Recognition of an amino acid transport protein by a nanobody

The surface covered by the binder was a patchwork of helices, strands and loops, with aliphatic and aromatic side chains lying beside acidic ones. It belonged to the arginine/lysine/histidine/glutamine transport system substrate-binding and permease protein from Cyanobacteriota, and the binder was a nanobody (VHH).

The target sequence, possibly one domain of the protein: MIMLNLTRSAFLRSALLGLCTAGLLTACGGGGQDDNVWSVGTEPAFPPFESVGEGDELVGFDIDLMRAVAEKAGKTVEFQSLPFDGLIPALQGGSIDAAISGMTITEEREKTIDFSDPYFDAGLAIAVAEGTTDVTSLDDLEGKRIAVQIGTTGAEAAASVADAKVSTFDSAPLALQELANGNVDAVVNDAPVTLYAIATGNIPGITVVGELLTEENYGIALPQNSENLEAVNTGLAAIKADGTYDALYEKWFGTAPLAQ

The starting nanobody: ELQLVESGGGLVQAGGSLTVSCAASGFRIIFYVMGWSRQAPGKERELVAGIMYLGLTYYADTVKGRFTISRDNAKNTLYLQMNSLKPEDTAMYYCARGVNVFGRGLSEFGYWGQGTQVTVSG

Backbone model:
């Protein structure tokens, strides 16, 4: 009686788990790698472009933009959270179809991957502790302690500084927190992220100094010769033309660009 | 050479509207704090409105809800739309650029235009 009841209960529970598992496998098996789905990598510690919101949902300007671009192409997006310095290898290895992560278009990166048309005006800035008076340019960081995010244009800029003591971190907020803690003298990072952290009060006691070190553009990264590049560019142009881009910009930055 | 050239001032009746413009050259306005200040006869210069790199704006209490700062990055031009004008808004209006990419006060501006006169008749 116990063996028969356990077998019957285990079989029903196994059948339920098997049906749920088979149902999941059947759904996945029916869609394997669906042509209508883009797998998109992002590093979600880069507010306001991408971060983890309530319920571990990915949120940000880049998240909304990529979904809107994909919709114009008849695609849906499945995001994959990756380290920033892992995004290009993932594109090259074919594990993601695209990456959107506040990624600066550079000649060096274009040697191994392709970019969409630019979608955002950016640039590097120097962050320091409030009250710092001896830093206004990259040259002023000679011999100083600099925090950067690994694999970024900020890390490249910091590496060019004579005798600087460069520390690398997995994310921009971690580098900025080191500055706020007094463990480094400066952070070199994208201005929009640093200014957002200051404006929201998320990292107190820091400020930006000097002019932008660079004028940079963000692009959506794709494997070289990707068949998706034209669809991405067409989708980006369409959302700029129909006012969707302006609405997303206003949502995340509190104003709309006046002209394109 | 960095230049800021204001235009669009004039005489307007109370309750009316006016837009003043600032053409910038020698730098791209998108990357800097830009602002408008004014100086009425016999008064000190006061900051009226500012716009930061990412488009975050701020206004003096005396103009909130009536004035709107904006920019056209392609034309490299800053604007101040002034609605519901009052005689107290009569002043010389000056365009300004911040010395750095971040700042929220009058002391953060180091580059000024020559100004454009706005006169509001009662």
């Amino acid at each position: 009686m116990i063996m028969l009841n356990l077998t019957r209960s285990a079989f029903l529970r196994s059948a339920l788990l098997g049906l749920c598992t088979a149902g999941l496998l059947t759904a996945c098996g029916g869609g394997g790698q669906d042509d209508n789905v883009w797998s998109v990598g992002t590093e979600p510690a880069f507010p306001p472009f991408e971060s983890v919101g309530e319920g571990d949902e990915l949120v940000g300007f880049d998240i909304d933009l990529m979904r809107a671009v994909a919709e114009k192409a008849g695609k849906t997006v499945e995001f994959q959270s990756l380290p920033f310095d892992g995004l290009i290898p993932a594109l090259q290895g074919g594990s993601i179809d695209a990456a959107i992560s506040g990624m600066t278009i550079t000649e060096e990166r274009e040697k191994t991957i392709d970019f969409s048309d630019p979608y955002f005006d950016a640039g590097l800035a120097i962050a320091v502790a409030e009250g710092t008076t001896d830093v206004t340019s990259l040259d002023d960081l000679e011999g100083k302690r600099i925090a950067v995010q690994i694999g970024t244009t900020g890390a490249e800029a910091a590496a060019s500084v004579a005798d600087a003591k460069v520390s690398t971190f997995d994310s921009a907020p971690l580098a900025l927190q080191e500055l706020a803690n007094g463990n480094v003298d400066a952070v070199v990072n994208d201005a929009p992220v640093t200014l957002y952290a200051i404006a929201t009060g998320n990292i107190p006691g820091i400020t930006v100094v000097g002019e932008l070190l660079t004028e940079e553009n963000y692009g959506i990264a794709l494997p070289q010769n990707s068949e998706n590049l034209e669809a991405v560019n067409t989708g980006l142009a369409a959302i700029k033309a129909d006012g969707t881009y302006d609405a997303l910009y206003e949502k995340w930055f509190g104003t709309a660009p006046l002209a394109q | 050479e960095l230049q800021l050239v204001e235009s669009g001032g004039g005489l307007v009746q109370a309750g009316g509207s006016l837009t003043v413009s600032c053409a910038a050259s020698g730098f791209r306005i998108i990357f800097y704090v830009m602002g408008w200040s004014r100086q009425a006869p016999g008064k000190e210069r006061e900051l009226v409105a500012g716009i930061m790199y990412l488009g975050l704006t701020y206004y003096a209490d005396t103009v909130k809800g009536r004035f709107t700062i904006s920019r056209d990055n392609a034309k490299n031009t800053l604007y101040l739309q002034m609605n519901s004008l009052k005689p107290e808004d009569t002043a010389m209006y000056y365009c300004a650029r911040g010395v750095n990419v971040f700042g929220r006060g009058l002391s953060e501006f180091g580059y000024w235009g020559q100004g454009t006169q706005v006169t509001v008749s009662g």

All structures and binding outcomes here were computed, and none was measured. A script chose the substitutions, and each trial was made on the best design so far, called the baseline. The starting nanobody could not be placed on the target with confidence.

The first trial made V99->R in CDR3, and the predicted effect was beneficial. The nanobody now took up a defined position, although R99 only grazed target G210 and E211. A positive charge near that glutamate may have helped, but such light contact explained little. The variant became the baseline.

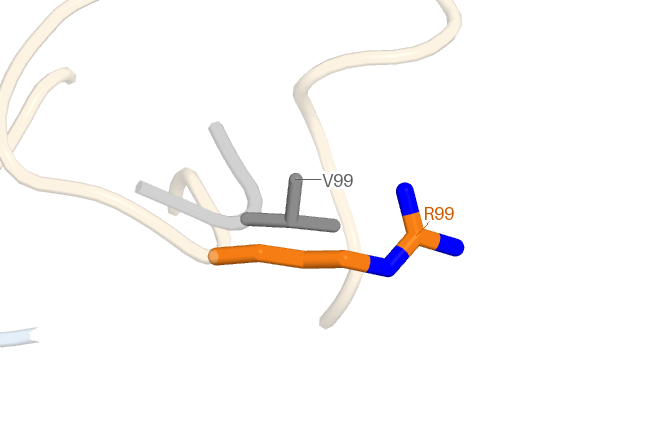
V99->R is shown with the old side chain gray and the new one orange; target residues, blue in close-ups, are here too distant to be drawn. Dashes in these pictures mark polar contacts in a single prediction; the text goes by what most predictions agree on, which may be fewer bonds.

Carrying Y53->F in CDR2 and V101->L in CDR3, the nanobody was predicted to bind more weakly than the baseline. Y53 had hydrogen-bonded to the backbone of target D121 and rested against A191, P192 and L195, while V101 had lain against target V208, E211 and L212. The variant had no reliable placement, so neither the lost hydroxyl nor the larger aliphatic side chain could be blamed. The pair was dropped.

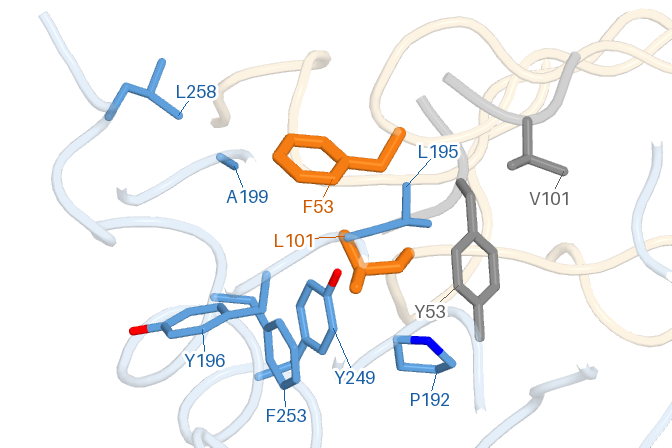
The Y53->F, V101->L variant is shown with target P192, L195, Y196 and F253.

Against the baseline, R28->Y and F31->L in CDR1 were predicted to make a far poorer binder. R28 had formed a salt bridge with target D121, and F31 had covered target D121, A122, L212 and E215. Removing the charge, the ring or both plausibly cost the nanobody its defined position, and the baseline stood.

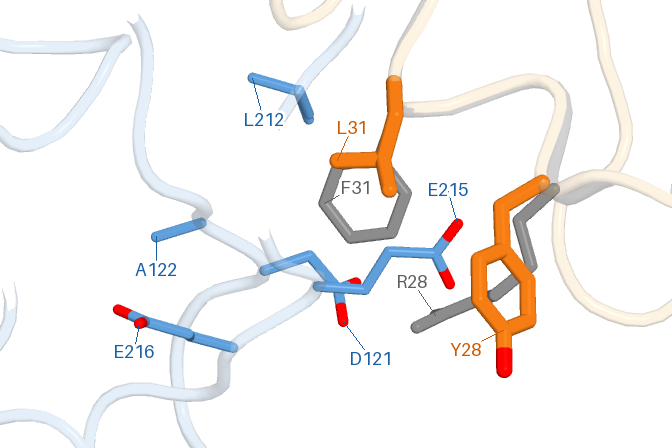
R28->Y and F31->L are laid onto the earlier design's pose beside target D121, A122, L212, E215 and E216.

The next trial paired Y53->F with F102->N in CDR3, and the computed verdict was favorable. Without its hydroxyl, F53 gave up the bond to target D121 and settled against A122, A191, P192 and L212, a nonpolar patch suited to a phenyl ring. N102 touched target L195, as F102 had. Elsewhere R28 lost its salt bridge and F31 its contact with target A122, so the contacts did not clearly explain the gain. Both substitutions were carried forward.

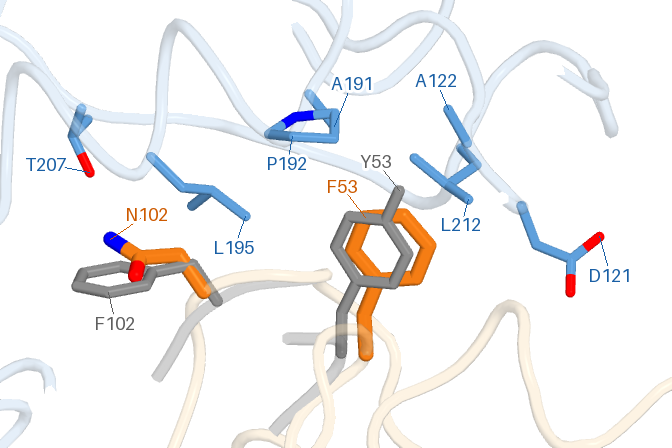
Y53->F and F102->N are shown with target D121, A122, A191, P192, L195 and L212.

With R99->G and V101->R, the modelled interaction was far weaker than the baseline's. R99 and V101 had made backbone-to-backbone hydrogen bonds with target E211 and G210, respectively. Glycine may have loosened this stretch of CDR3, or arginine may have fitted badly beside target V208 and L212, but no dependable complex emerged to distinguish these ideas. Neither was kept.

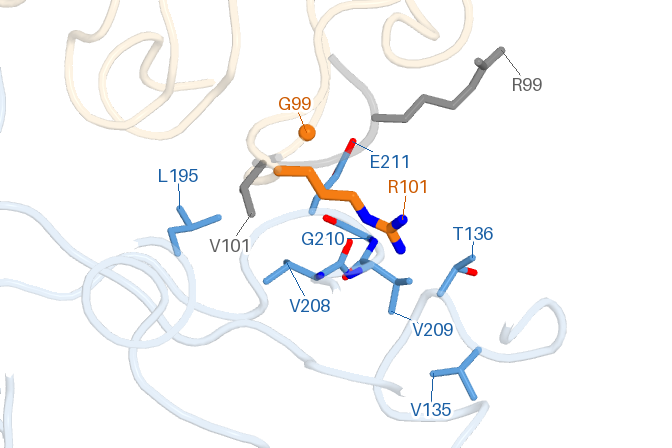
R99->G and V101->R are superimposed on the earlier design's pose near target L195, V208, G210 and E211.

Y59->F in CDR2 and R97->V in CDR3 were expected to leave a much poorer binder. Y59 had made no lasting contact, whereas R97 had formed a salt bridge with target E211. Loss of that charge pair was the likelier cause, though the variant's position was uncertain and neither change was tested alone. The baseline was retained.

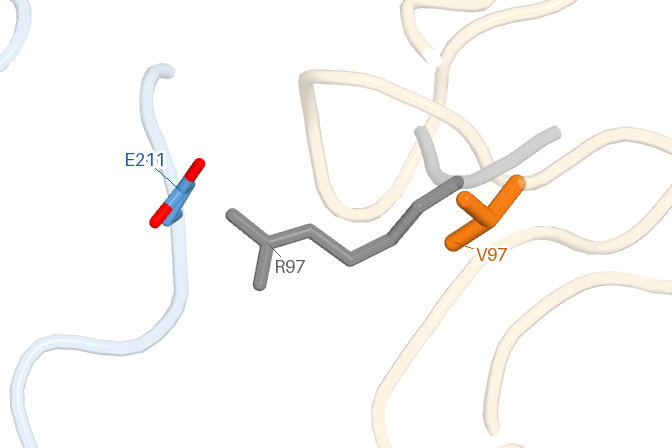
R97->V is shown with target E211.

For R97->F with G98->V, the prediction was strongly detrimental. The salt bridge to target E211 was again removed, and G98, which had only brushed that glutamate, acquired a branched side chain. The nanobody could not be placed reliably, and the variant was set aside. Two setbacks sharing the loss of R97 suggested that its charge mattered.

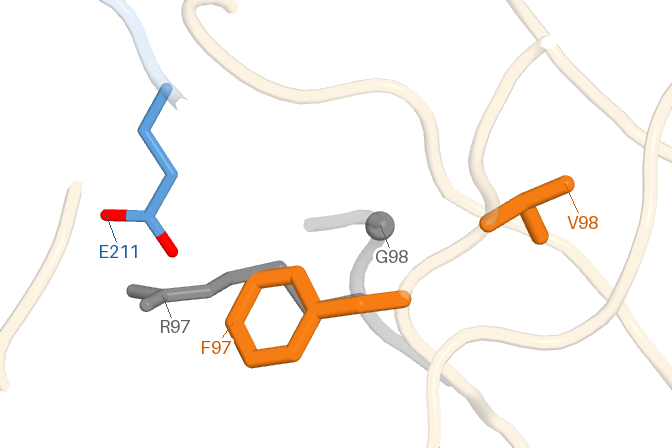
R97->F and G98->V are laid onto the earlier design's pose beside target E211.

Bearing I29->F in CDR1 and V101->L, the nanobody was predicted to bind more strongly than the baseline. Residue 29 made no steady contact before or after, and L101 kept the valine's contacts with target V208, E211 and L212 and its backbone bond to G210. The nanobody shifted, however. R28 gained packing against target D121 and L212 and a hydrogen bond to the backbone of A122, while binder I30, F31 and F53 gave up some contacts. Both substitutions entered the baseline. It now held F53 and L101, the pair that had fared worse earlier, so their value apparently depended on the surrounding sequence.

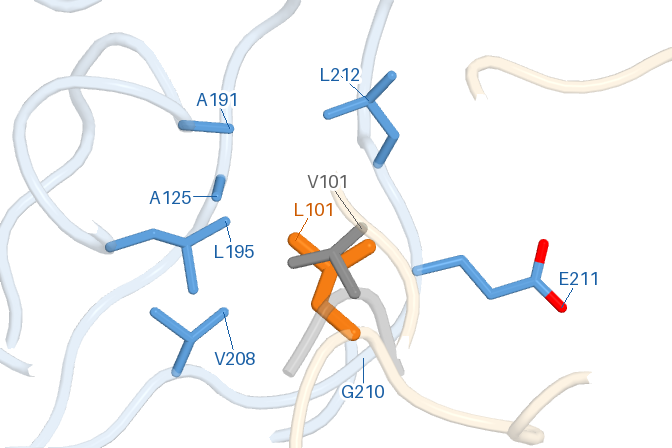
V101->L is shown among target L195, V208, G210, E211 and L212.

Relative to this baseline, R28->F and L101->Y gave a far poorer binder in the prediction. F28 preserved much of the arginine's packing but lost its hydrogen bonds to target N217 and the backbones of A122 and E216. Y101 reached target I198 and T207, but it and binder N100 both lost their bonds to target G210. New packing seemed a poor exchange for these polar anchors, and both substitutions were discarded.

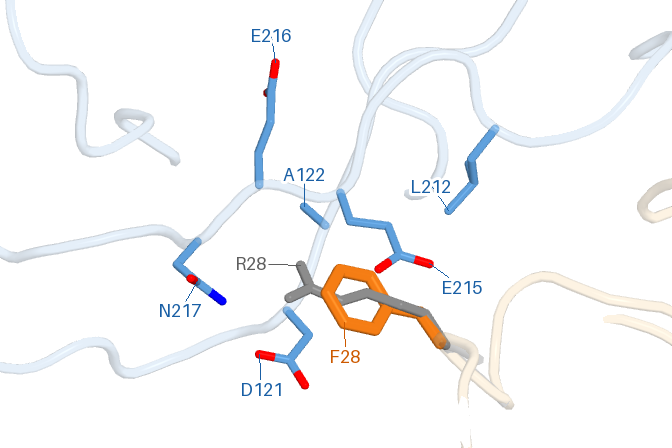
R28->F is shown with target D121, A122, L212, E215, E216 and N217.

M52->K in CDR2 was tried alone, and its computed effect was inconsequential. Neither methionine nor lysine held a steady contact with the target, which probably explained why the added charge mattered so little. The baseline kept M52.

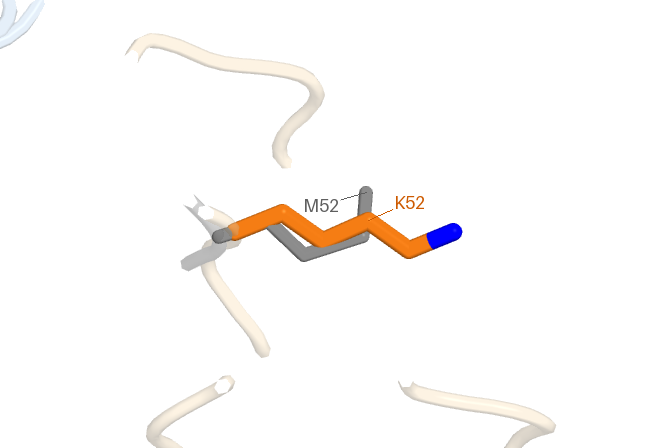
M52->K is shown with no target residue near enough to be drawn.

With G55->E in CDR2 and Y111->K in CDR3, the modelled interaction was stronger than the baseline's. G55 had scarcely reached target G254, whereas E55 lay against both G254 and T255. It formed no salt bridge, so its reach may have counted for more than its charge. K111 lost the tyrosine's hydrogen bond to target E211 and only skimmed that residue. Both substitutions were adopted.

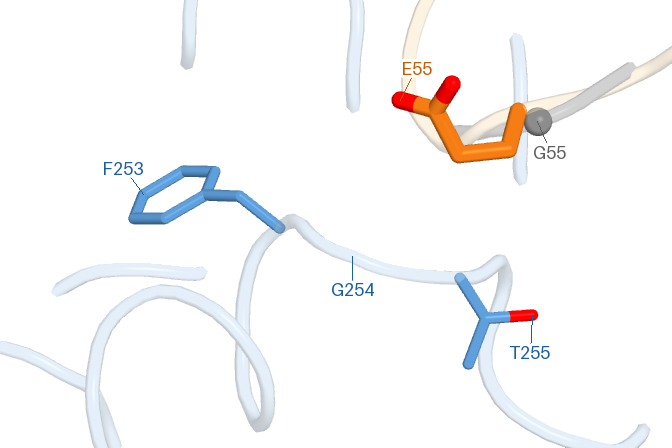
G55->E is shown with target F253, G254 and T255.

The reversion E55->G was predicted to leave a poorer binder. Contact with target G254 and T255 disappeared, and despite some new contacts elsewhere, N100 lost its bond to target G210 and L101 its packing against target L195. Because K111 remained, this trial isolated a contribution from E55, which was retained.

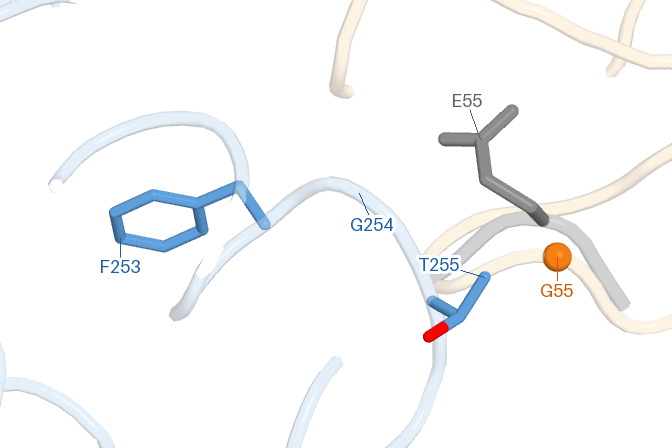
E55->G is shown with target F253, G254 and T255.

The combination of R28->E and F53->W was computed to be severely detrimental. Glutamate put a negative charge where R28 had lain against the acidic target residues D121 and E215. Tryptophan enlarged a ring that by now sat among target P192, L195, Y196 and F253. Repulsion or crowding could have been responsible, but no trustworthy placement was found, and the baseline stood.

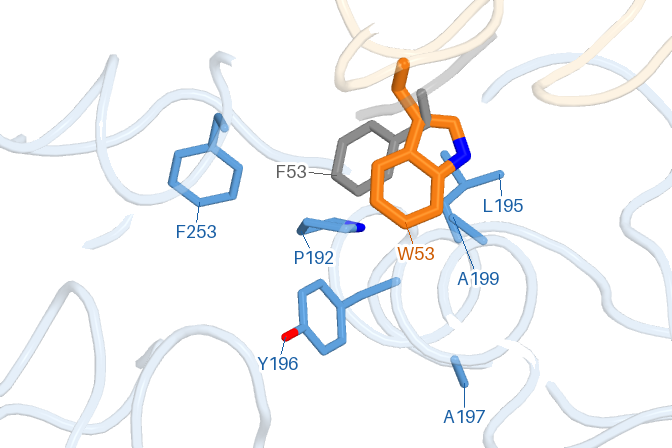
F53->W is superimposed on the earlier design's pose among target P192, L195, Y196 and F253.

Carrying R28->K and L101->W, the nanobody was expected to bind far more weakly than the baseline. K28 formed a salt bridge with target E215 but lacked the arginine's hydrogen bonds. W101 spread onto target A125 and A191, while binder F31 lost contact with target F120 and D121. Keeping the charge and enlarging the packing surface were apparently not enough, although the two effects could not be separated. Neither substitution was kept.

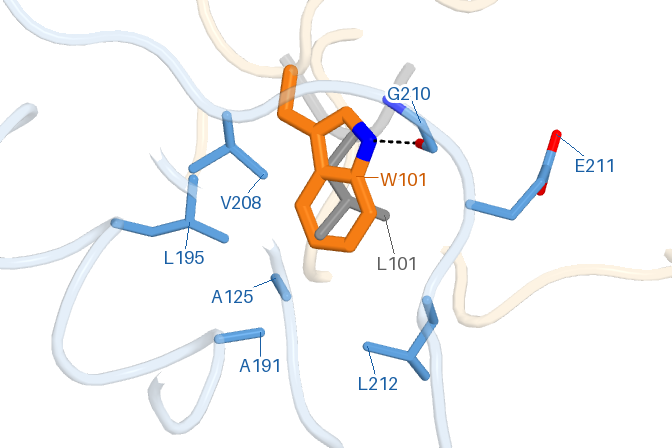
L101->W is shown among target A125, A191, L195, V208, G210 and L212.

The best design carried I29->F, Y53->F, G55->E, V99->R, V101->L, F102->N and Y111->K. Its complex was modelled with confidence, and it was predicted to bind far better than the starting nanobody.

Its sequence: ELQLVESGGGLVQAGGSLTVSCAASGFRFIFYVMGWSRQAPGKERELVAGIMFLELTYYADTVKGRFTISRDNAKNTLYLQMNSLKPEDTAMYYCARGRNLNGRGLSEFGKWGQGTQVTVSG

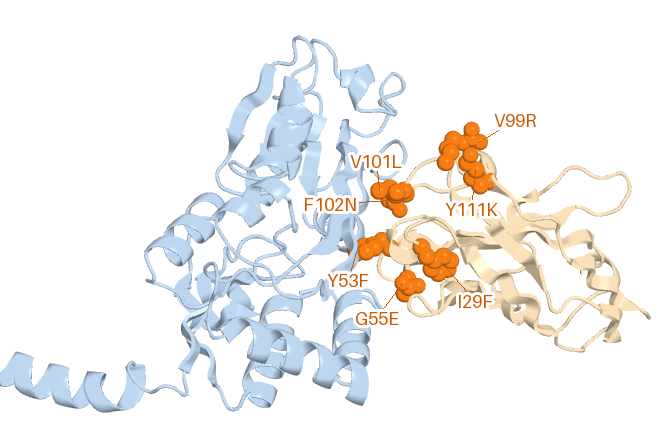
The whole final complex is shown with the target pale blue, the binder pale orange and the side chains that differ from the start as orange spheres.

The predictions favored a binder that combined nonpolar packing with well-placed arginines. R28 hydrogen-bonded to target A122, E216 and N217, and R97 paired with target E211. Binder I30, F31, F53 and L54 covered the target's helical residues, including P192, L195, Y196 and F253. Position 101 suited a moderate aliphatic side chain against target V208 and L212, with its backbone bonded to G210, and position 55 did better with glutamate than with glycine. The changes to avoid, each tested only alongside another substitution, were replacing R28 (even with lysine) or R97, shrinking F31, enlarging F53 to tryptophan, and putting arginine or a bulky aromatic residue at position 101.